Scientist: The target is an ATP-cone domain-containing protein from Clostridiaceae: MKIIKKDGRIQDLEVEKIKNSIWGASKDSNTIINESDLKILTNRVIKIVTEIRGRDGITSSYEVQAIIIESLYKDGFKRIANAYLRY
The starting antibody Fv is: VH: EVQLLESGGGLVQPGGSLRLSCAASGFKDYIFLMAWVRQAPGKGLEWVSRIFGFALTTHYADSVKGRFTISRDNSKNTLYLQMNSLRAEDTAVYYCAGVELKFSPESDKFEFTGADHWGQGTLVTVSS VL: DIQMTQSPSSLSASVGDRVTITCRASQSEIYFFAWYQQKPGKAPKLLIYKASNLHTGVPSRFSGSGSGTEFSLTISGLQPDDFATYYCQQLDFEPSTFGQGTKVEIK

Predicted starting complex, target first:
């Protein structure tokens, strides 16, 4: 799976970067997220992207972040989800 | 540009069912959520139900919970509202509304503008 | 649910007037706050988002302000096209809620 970054570069989609992005948003929102929930969220994001684009497809940073936001709302992490939204 | 077109409204007896559709076209950015908003004759706006772009979560106003079901078919870019057990107080114009999620390069964050896209509405009348 | 209370419920004004509509929320921490204009038989039209940002294509005579629980919409130099009903909305808490509306009528 490849990802188009915000600056137009194409990279491999790295699971650890998704996890770190959610962890950073947790800290920015002063909301605790445990490792188990973080793993579940990260795996859901990868599953959804793969279902949409296929295993060998190309996604974008916009699409991945939108899926993260919806997944956080689904699991009740509204404050973390809002850290991705501009105020 | 962006167009939302509702259909499926009409006259129905109490206890009956209707299915509303909203065809969407012309979106340039990711559709963050879509919603049904209704307006009873001479009354204000009421947020009825919403669904996120990947359909991971839905929400319903208490007045319709258990009777209405929101769904979307992303392959057809169409939003639906299945309305069951209809009551006289459900009589309203039903609007489809959409919210796009836009990226701001200045802040390096996503932004949405509220419900910036609306259809023309479809009238549902629930009467004996 | 968050109650959104608009004041006044209606007003009469002349072309060229400055009018201000207020909206009070029953809770604070509202960041996704919007104003809409609606004319008879038409869908609502977004005017202002995030309390003070003018939506694309909206005339600069419209302005919004406020934070927390108190929000205002101001029309400076009212035009014939501005006679309509105006609604506030919060999008932070589920369900999203609208104010009851403010009808702006020609004097």
């Amino acid at each position: 799976m490849k990802i188009i970054k915000k600056d137009g570069r194409i990279q491999d989609l790295e699971v650890e970067k998704i996890k770190n992005s959610i962890w950073g948003a947790s800290k920015d929102s002063n909301t605790i997220i445990n490792e188990s929930d973080l793993k579940i969220l990260t795996n859901r994001v990868i599953k959804i992207v793969t279902e949409i684009r296929g295993r060998d497809g190309i996604t974008s940073s916009y699409e991945v972040q939108a899926i993260i936001i919806e997944s956080l709302y689904k699991d009740g992490f509204k404050r973390i989800a809002n850290a991705y939204l501009r105020y | 540009e962006v167009q939302l077109l509702e259909s499926g409204g009409g006259l129905v007896q109490p206890g009956g069912s209707l299915r509303l559709s909203c065809a969407a076209s012309g979106f340039k950015d990711y559709i963050f959520l879509m919603a049904w908003v209704r307006q009873a004759p001479g009354k204000g706006l009421e947020w009825v139900s919403r669904i996120f772009g990947f359909a991971l979560t839905t929400h319903y106003a208490d007045s319709v919970k258990g009777r209405f079901t929101i769904s979307r078919d992303n392959s057809k870019n169409t939003l639906y509202l299945q309305m069951n057990s209809l009551r006289a107080e459900d009589t309203a114009v039903y609007y489809c509304a959409g919210v796009e999620l836009k990226f701001s390069p200045e802040s390096d964050k996503f932004e949405f503008t509220g419900a910036d896209h609306w259809g023309q509405g479809t009238l549902v009348t629930v009467s004996s | 649910d968050i109650q959104m209370t608009q004041s006044p419920s209606s007003l009469s004004a002349s072309v060229g007037d400055r009018v201000t509509i207020t909206c009070r929320a029953s809770q604070s921490e509202i960041y996704f706050f919007a104003w809409y204009q609606q004319k008879p038989g038409k869908a609502p039209k977004l005017l202002i988002y995030k309390a003070s940002n003018l939506h694309t294509g909206v005339p600069s005579r419209f302005s919004g302000s406020g934070s927390g629980t108190e929000f205002s919409l101001t029309i400076s130099g009212l035009q014939p096209d501005d006679f309509a009903t105006y609604y506030c909305q919060q999008l932070d808490f589920e369900p999203s809620t609208f104010g009851q509306g403010t009808k702006v009528e020609i004097k």
Where do they meet?

Colleague: Mostly on target helices. Heavy CDR2 surrounds target Glu70, heavy CDR3 reaches target Lys6, Tyr62 and Leu85, and the light chain lies near the target's C-terminus. Numbering is sequential along each chain; binder residues are marked heavy or light, and all others are the target's. The structures and binding effects are computed estimates that only experiments could confirm.

Scientist: What does heavy lysine 109 to arginine do?

Colleague: It is predicted to be neutral, so the baseline, the best design so far, stays. Lysine hydrogen-bonds to the Ala83 backbone and touches Arg86; arginine keeps the charge but rests against Tyr87, apparently an even trade.

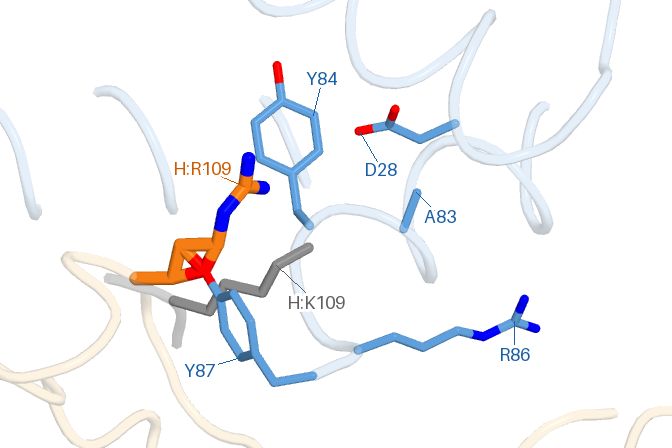
Heavy lysine 109 to arginine near target Ala83, Arg86 and Tyr87, with the old side chain gray, the new orange and target residues blue. Each close-up shows one of several predicted models, with close polar atoms joined by dashes; the discussion ignores those that don't recur across predictions.

Scientist: And heavy tyrosine 30 to arginine, heavy phenylalanine 110 to leucine and light phenylalanine 93 to leucine together?

Colleague: Predicted binding is improved, and all three enter the baseline. Heavy Arg30 exchanges contacts with Ala66 and Glu70 for a backbone hydrogen bond to Tyr62. Heavy Leu110 still packs against Tyr62 and Gln65, without the backbone bonds to Tyr84 and Arg86. Light Leu93 loses a faint touch on Lys78, which now pairs with light Glu94. No single mutation can take the credit.

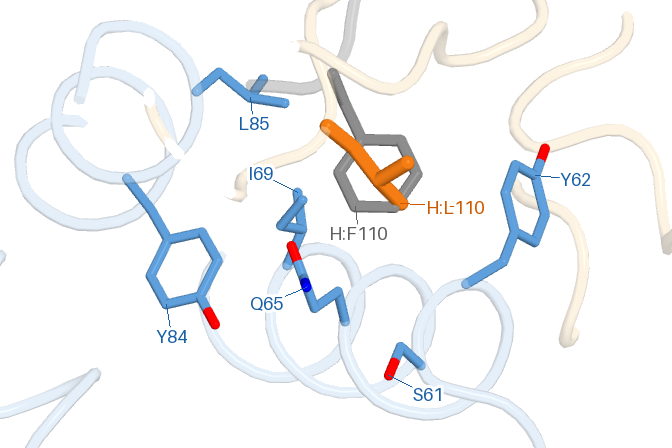
Heavy phenylalanine 110 to leucine, with target Tyr62, Gln65 and Tyr84.

Scientist: What about heavy serine 107 to valine?

Colleague: Predicted binding is unchanged. Serine grazes Tyr87 and the more hydrophobic valine settles against it, but that earns no place in the baseline.

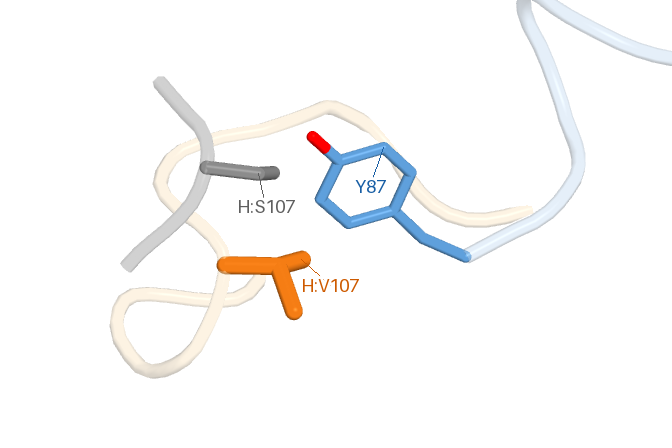
Heavy serine 107 to valine beside target Tyr87.

Scientist: The next trial combines heavy aspartate 29 to asparagine, phenylalanine 32 to isoleucine and phenylalanine 52 to valine.

Colleague: Predicted affinity decreases sharply, and no reliable pose emerges. The aspartate lies against Tyr62, while the two rings cover Ala66, Ile69, Glu70 and Tyr73. Smaller branched side chains may leave that helix poorly covered, though the effects cannot be separated.

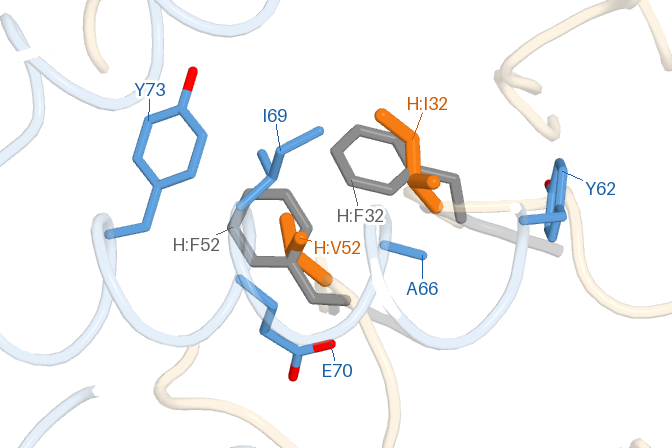
Heavy phenylalanine 32 to isoleucine and phenylalanine 52 to valine, overlaid on the earlier pose with target Ala66, Ile69, Glu70 and Tyr73.

Scientist: How does heavy leucine 101 to tyrosine fare?

Colleague: It is predicted to be strongly deleterious. Leucine packs against Tyr62, whereas the tyrosine variant cannot be placed with confidence. A rigid, hydroxyl-bearing ring may be too much for this space.

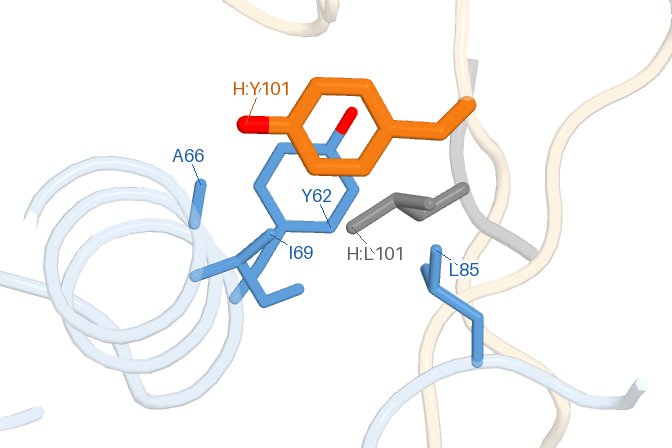
Heavy leucine 101 to tyrosine among target Tyr62, Ala66, Ile69 and Leu85.

Scientist: Take heavy aspartate 29 to glutamine, phenylalanine 32 to tyrosine and serine 107 to tyrosine.

Colleague: That design is less likely to bind, by the model. Heavy Tyr32 hydrogen-bonds to the Ala66 backbone but leaves Ile69, and heavy Tyr107 meets Arg86. The pose shifts, and heavy Gln29, Arg30 and Leu101 lose their Tyr62 contacts, which may outweigh the gains.

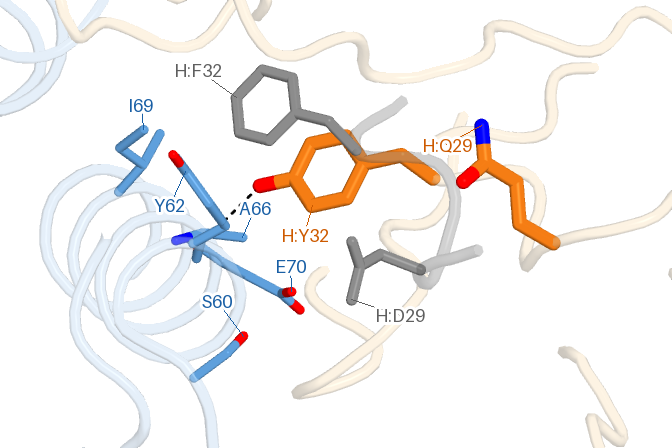
Heavy phenylalanine 32 to tyrosine and aspartate 29 to glutamine, with target Tyr62, Ala66 and Ile69.

Scientist: What happens with light glutamate 29 to arginine?

Colleague: Predicted binding is reduced. Glutamate only brushes Arg86, and arginine finds no lasting partner. Reversing the charge near target arginines plausibly turns attraction into repulsion.

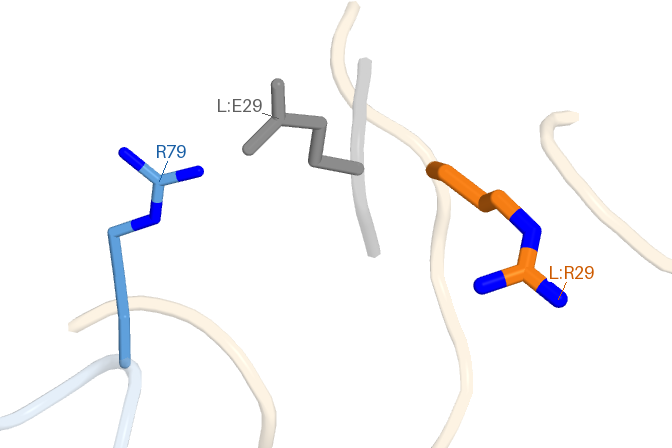
Light glutamate 29 to arginine near target Arg79.

Scientist: And light lysine 50 to histidine?

Colleague: Predicted affinity increases, making this the baseline. Neither residue holds a steady target contact, but heavy Leu101 gains Leu85 and heavy Phe103 regains Tyr62. The lysine sits near Arg86 in the starting design, so a mostly uncharged histidine may ease repulsion.

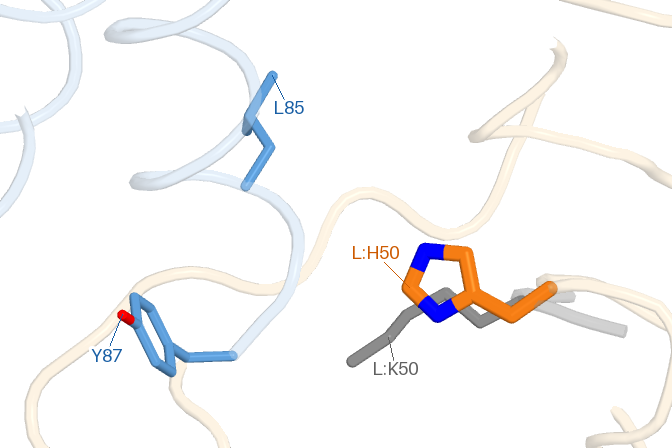
Light lysine 50 to histidine, with target Leu85 and Tyr87.

Scientist: What does heavy aspartate 29 to valine give?

Colleague: A design that is inferior by the score. Valine lacks aspartate's contact with Tyr62, and heavy Leu101 slips from Leu85 to Ala66. The small polar side chain may help position its loop.

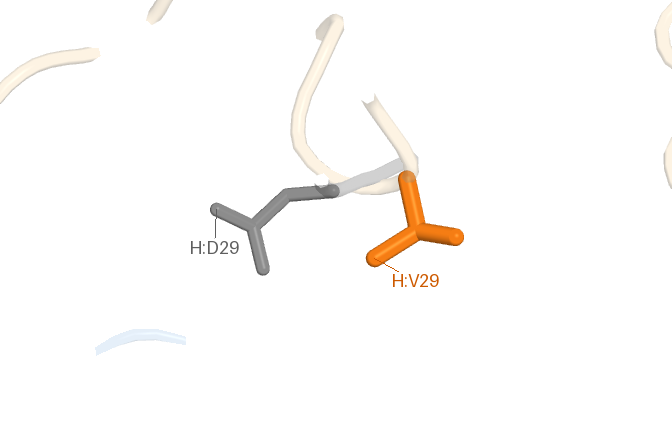
Heavy aspartate 29 to valine, with the old binder overlaid on the new pose and no target residue close enough to draw.

Scientist: How about heavy alanine 55 to valine?

Colleague: This is predicted to be beneficial and joins the baseline. The backbone hydrogen bond to Glu70 persists, and valine's extra carbons pack against Glu70 and Lys74, probably along their nonpolar stems. Heavy Phe32 and Phe54 also gain contacts, although heavy Leu56 lets go of Ile48 and Glu70.

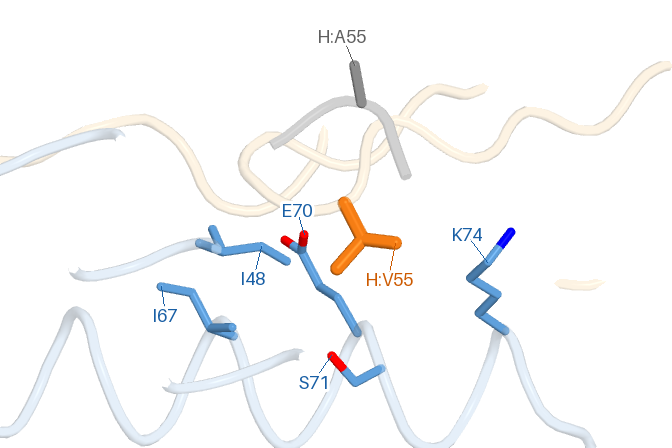
Heavy alanine 55 to valine near target Glu70 and Lys74, with the old binder overlaid on the new pose.

Scientist: Suppose we take heavy leucine 101 to phenylalanine.

Colleague: Predicted affinity decreases. The ring keeps Leu85 and adds Tyr62, while heavy Thr57 loses Lys74. With the tyrosine result, this suggests that aromatic bulk fits poorly here, even without a hydroxyl.

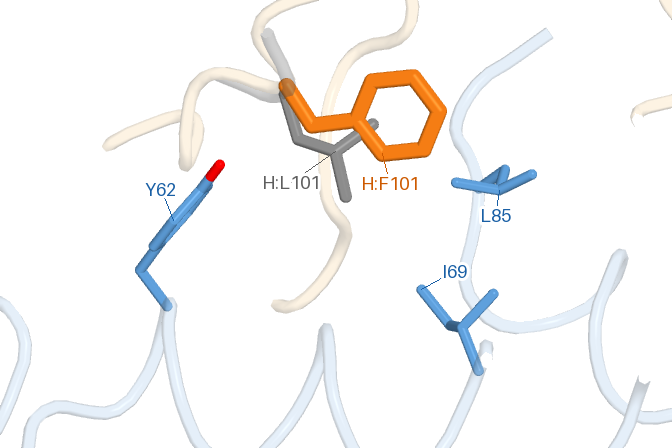
Heavy leucine 101 to phenylalanine, with target Tyr62, Ile69 and Leu85.

Scientist: And heavy phenylalanine 103 to glutamine?

Colleague: The mutation is predicted to be neutral and is not kept. Glutamine retains Lys6 but gives up Ser61 and Tyr62. Heavy Asp29 and Arg30 also lose Tyr62, while heavy Leu101 gains a backbone hydrogen bond to it, perhaps in compensation.

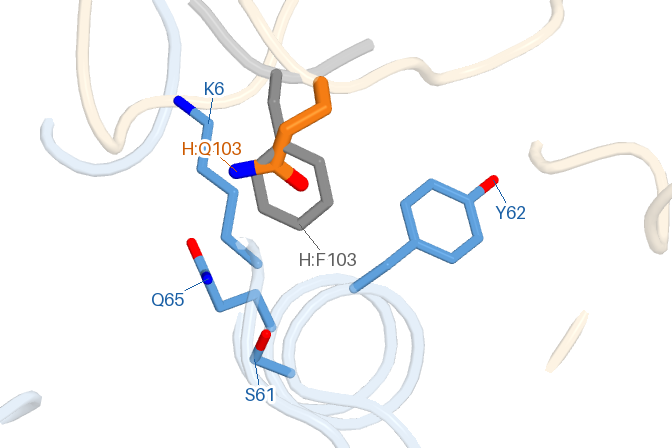
Heavy phenylalanine 103 to glutamine near target Lys6, Ser61 and Tyr62.

Scientist: What comes of light tyrosine 31 to leucine?

Colleague: Predicted binding is unchanged, as is the baseline. Leucine adds Leu85 and Tyr87 to the existing Asn82 contact, but light Phe32 loses Asn82 and Leu85. The neighbors seem simply to trade the work.

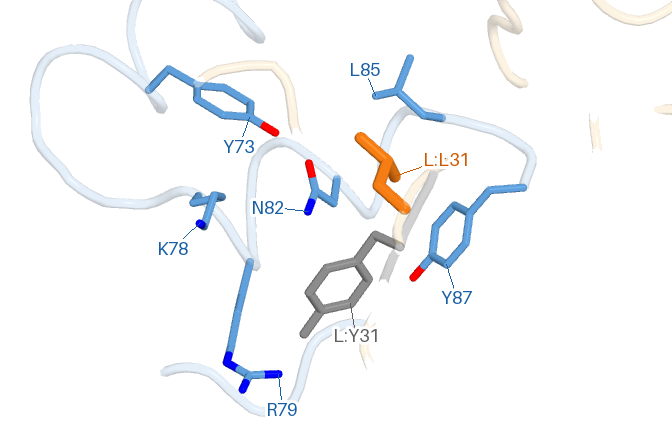
Light tyrosine 31 to leucine, with target Asn82, Leu85 and Tyr87.

Scientist: Consider heavy leucine 101 to valine, heavy aspartate 108 to threonine and light aspartate 92 to asparagine.

Colleague: Together they are predicted to be deleterious. Heavy Val101 touches Tyr62 instead of Leu85, and heavy Thr108 loses the backbone hydrogen bond to Gln65. Uncharged light Asn92 forfeits the Lys78 salt bridge, making a backbone bond to Tyr73 instead. Any of these could contribute.

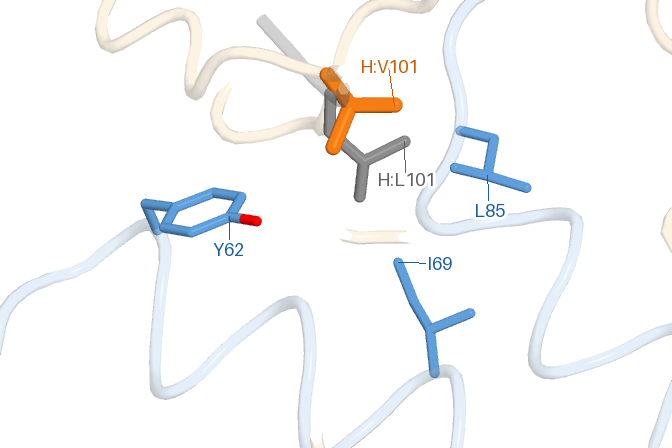
Heavy leucine 101 to valine near target Tyr62, Ile69 and Leu85.

Scientist: What about heavy arginine 30 to lysine?

Colleague: By the model, it is less likely to bind. The backbone hydrogen bond to Tyr62 fades to a faint touch, and heavy Ser104 and Ser107 lose their bonds to Lys6. Since the charge is preserved, arginine's reach or its broad guanidinium group may be what counts.

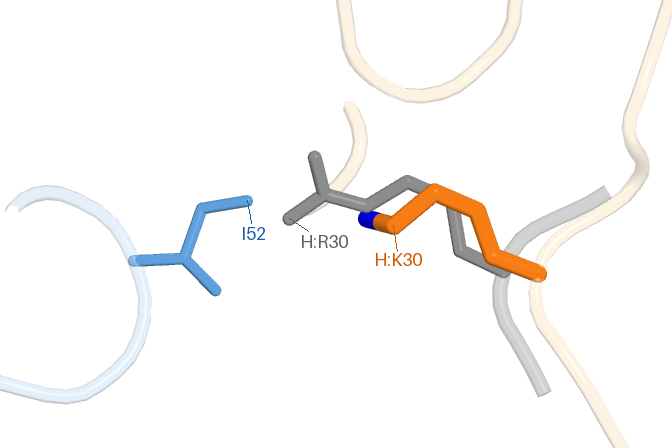
Heavy arginine 30 to lysine near target Ile52.

Scientist: And light aspartate 92 to glutamate?

Colleague: Predicted affinity holds level, so aspartate stays. Both acids pack against Lys78 and form a salt bridge with it, suggesting that the flexible lysine accommodates either length.

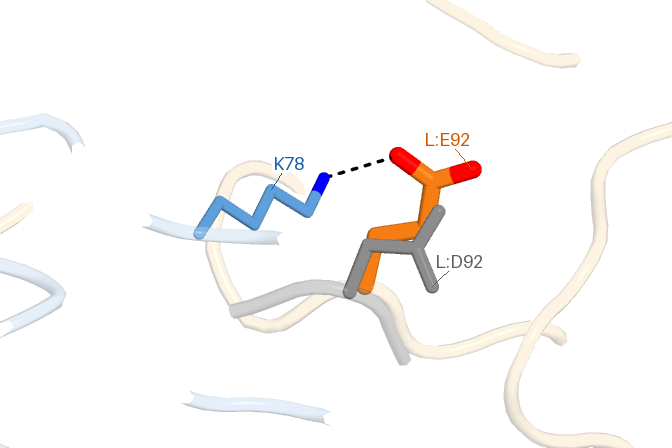
Light aspartate 92 to glutamate beside target Lys78.

Scientist: This trial has heavy leucine 101 to tyrosine, heavy glutamate 111 to tyrosine and light phenylalanine 32 to glutamate.

Colleague: Predicted binding is greatly reduced. Heavy Tyr101 leaves Leu85 for Tyr62 and Ala66, hydrogen-bonding to the latter's backbone. Light Glu32 loses the ring's contacts with Asn82 and Leu85, while heavy position 111 still only grazes Leu85. Stripping hydrophobic cover from Leu85 may hurt, though heavy Tyr101 alone is already very costly on an earlier baseline.

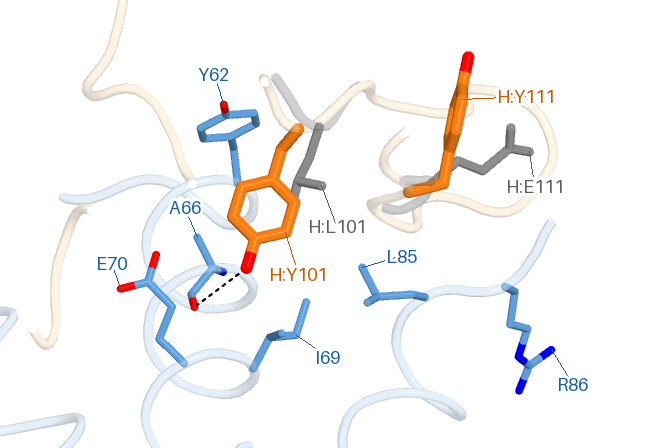
Heavy leucine 101 to tyrosine and glutamate 111 to tyrosine, with target Tyr62, Ala66, Leu85 and Arg86.

Scientist: How does heavy aspartate 29 to glycine compare?

Colleague: It is inferior by the score. Its Tyr62 contact disappears, as do those of heavy Arg30 and Phe54. As with valine, losing aspartate may unsettle the loop.

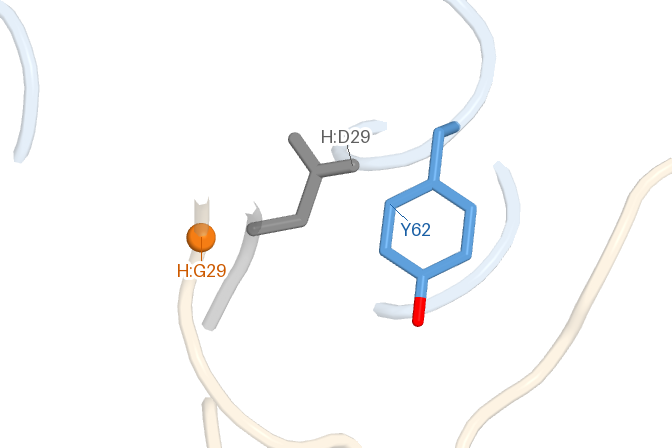
Heavy aspartate 29 to glycine near target Tyr62.

Scientist: Which design comes out best overall?

Colleague: The one carrying heavy Arg30, Val55 and Leu110 with light His50 and Leu93. Its predicted binding is greatly improved over the start, with moderate confidence in the interface. Its sequence is: VH: EVQLLESGGGLVQPGGSLRLSCAASGFKDRIFLMAWVRQAPGKGLEWVSRIFGFVLTTHYADSVKGRFTISRDNSKNTLYLQMNSLRAEDTAVYYCAGVELKFSPESDKLEFTGADHWGQGTLVTVSS VL: DIQMTQSPSSLSASVGDRVTITCRASQSEIYFFAWYQQKPGKAPKLLIYHASNLHTGVPSRFSGSGSGTEFSLTISGLQPDDFATYYCQQLDLEPSTFGQGTKVEIK

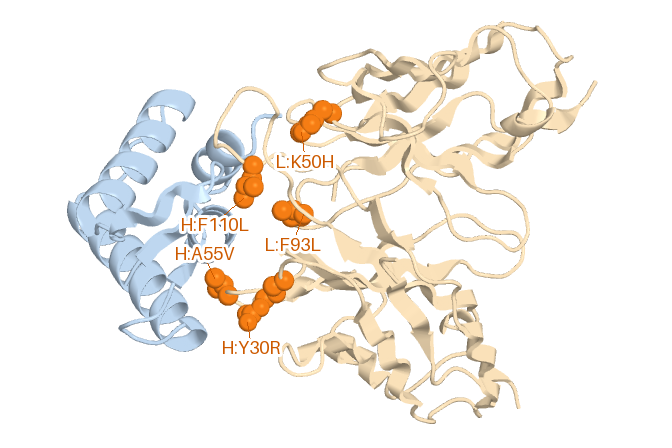
The final complex, with the target pale blue, the binder pale orange and side chains that differ from the start as orange spheres.

Scientist: So what does this target want from a binder?

Colleague: The predictions favor hydrophobic cover along the helix from Tyr62 to Lys74: phenylalanines at heavy 32, 52 and 54, though these are never varied singly, and valine at heavy 55. Heavy CDR2 backbone hydrogen bonds hold Glu70, while heavy Asp29 and Arg30 are preferred beside Tyr62. Leu85 is covered by heavy Leu101, heavy Phe112 and light Phe32.

On the light chain, they favor acids at 29 and 92, facing Arg79 and Lys78, and histidine over lysine at 50. Heavy 103, 107 and 109 and light 31 each tolerate a substitution. What to avoid, by the model, is an aromatic ring at heavy 101, replacing heavy Asp29 or Arg30, and positive charge at light 29 or 50, near the target's arginines.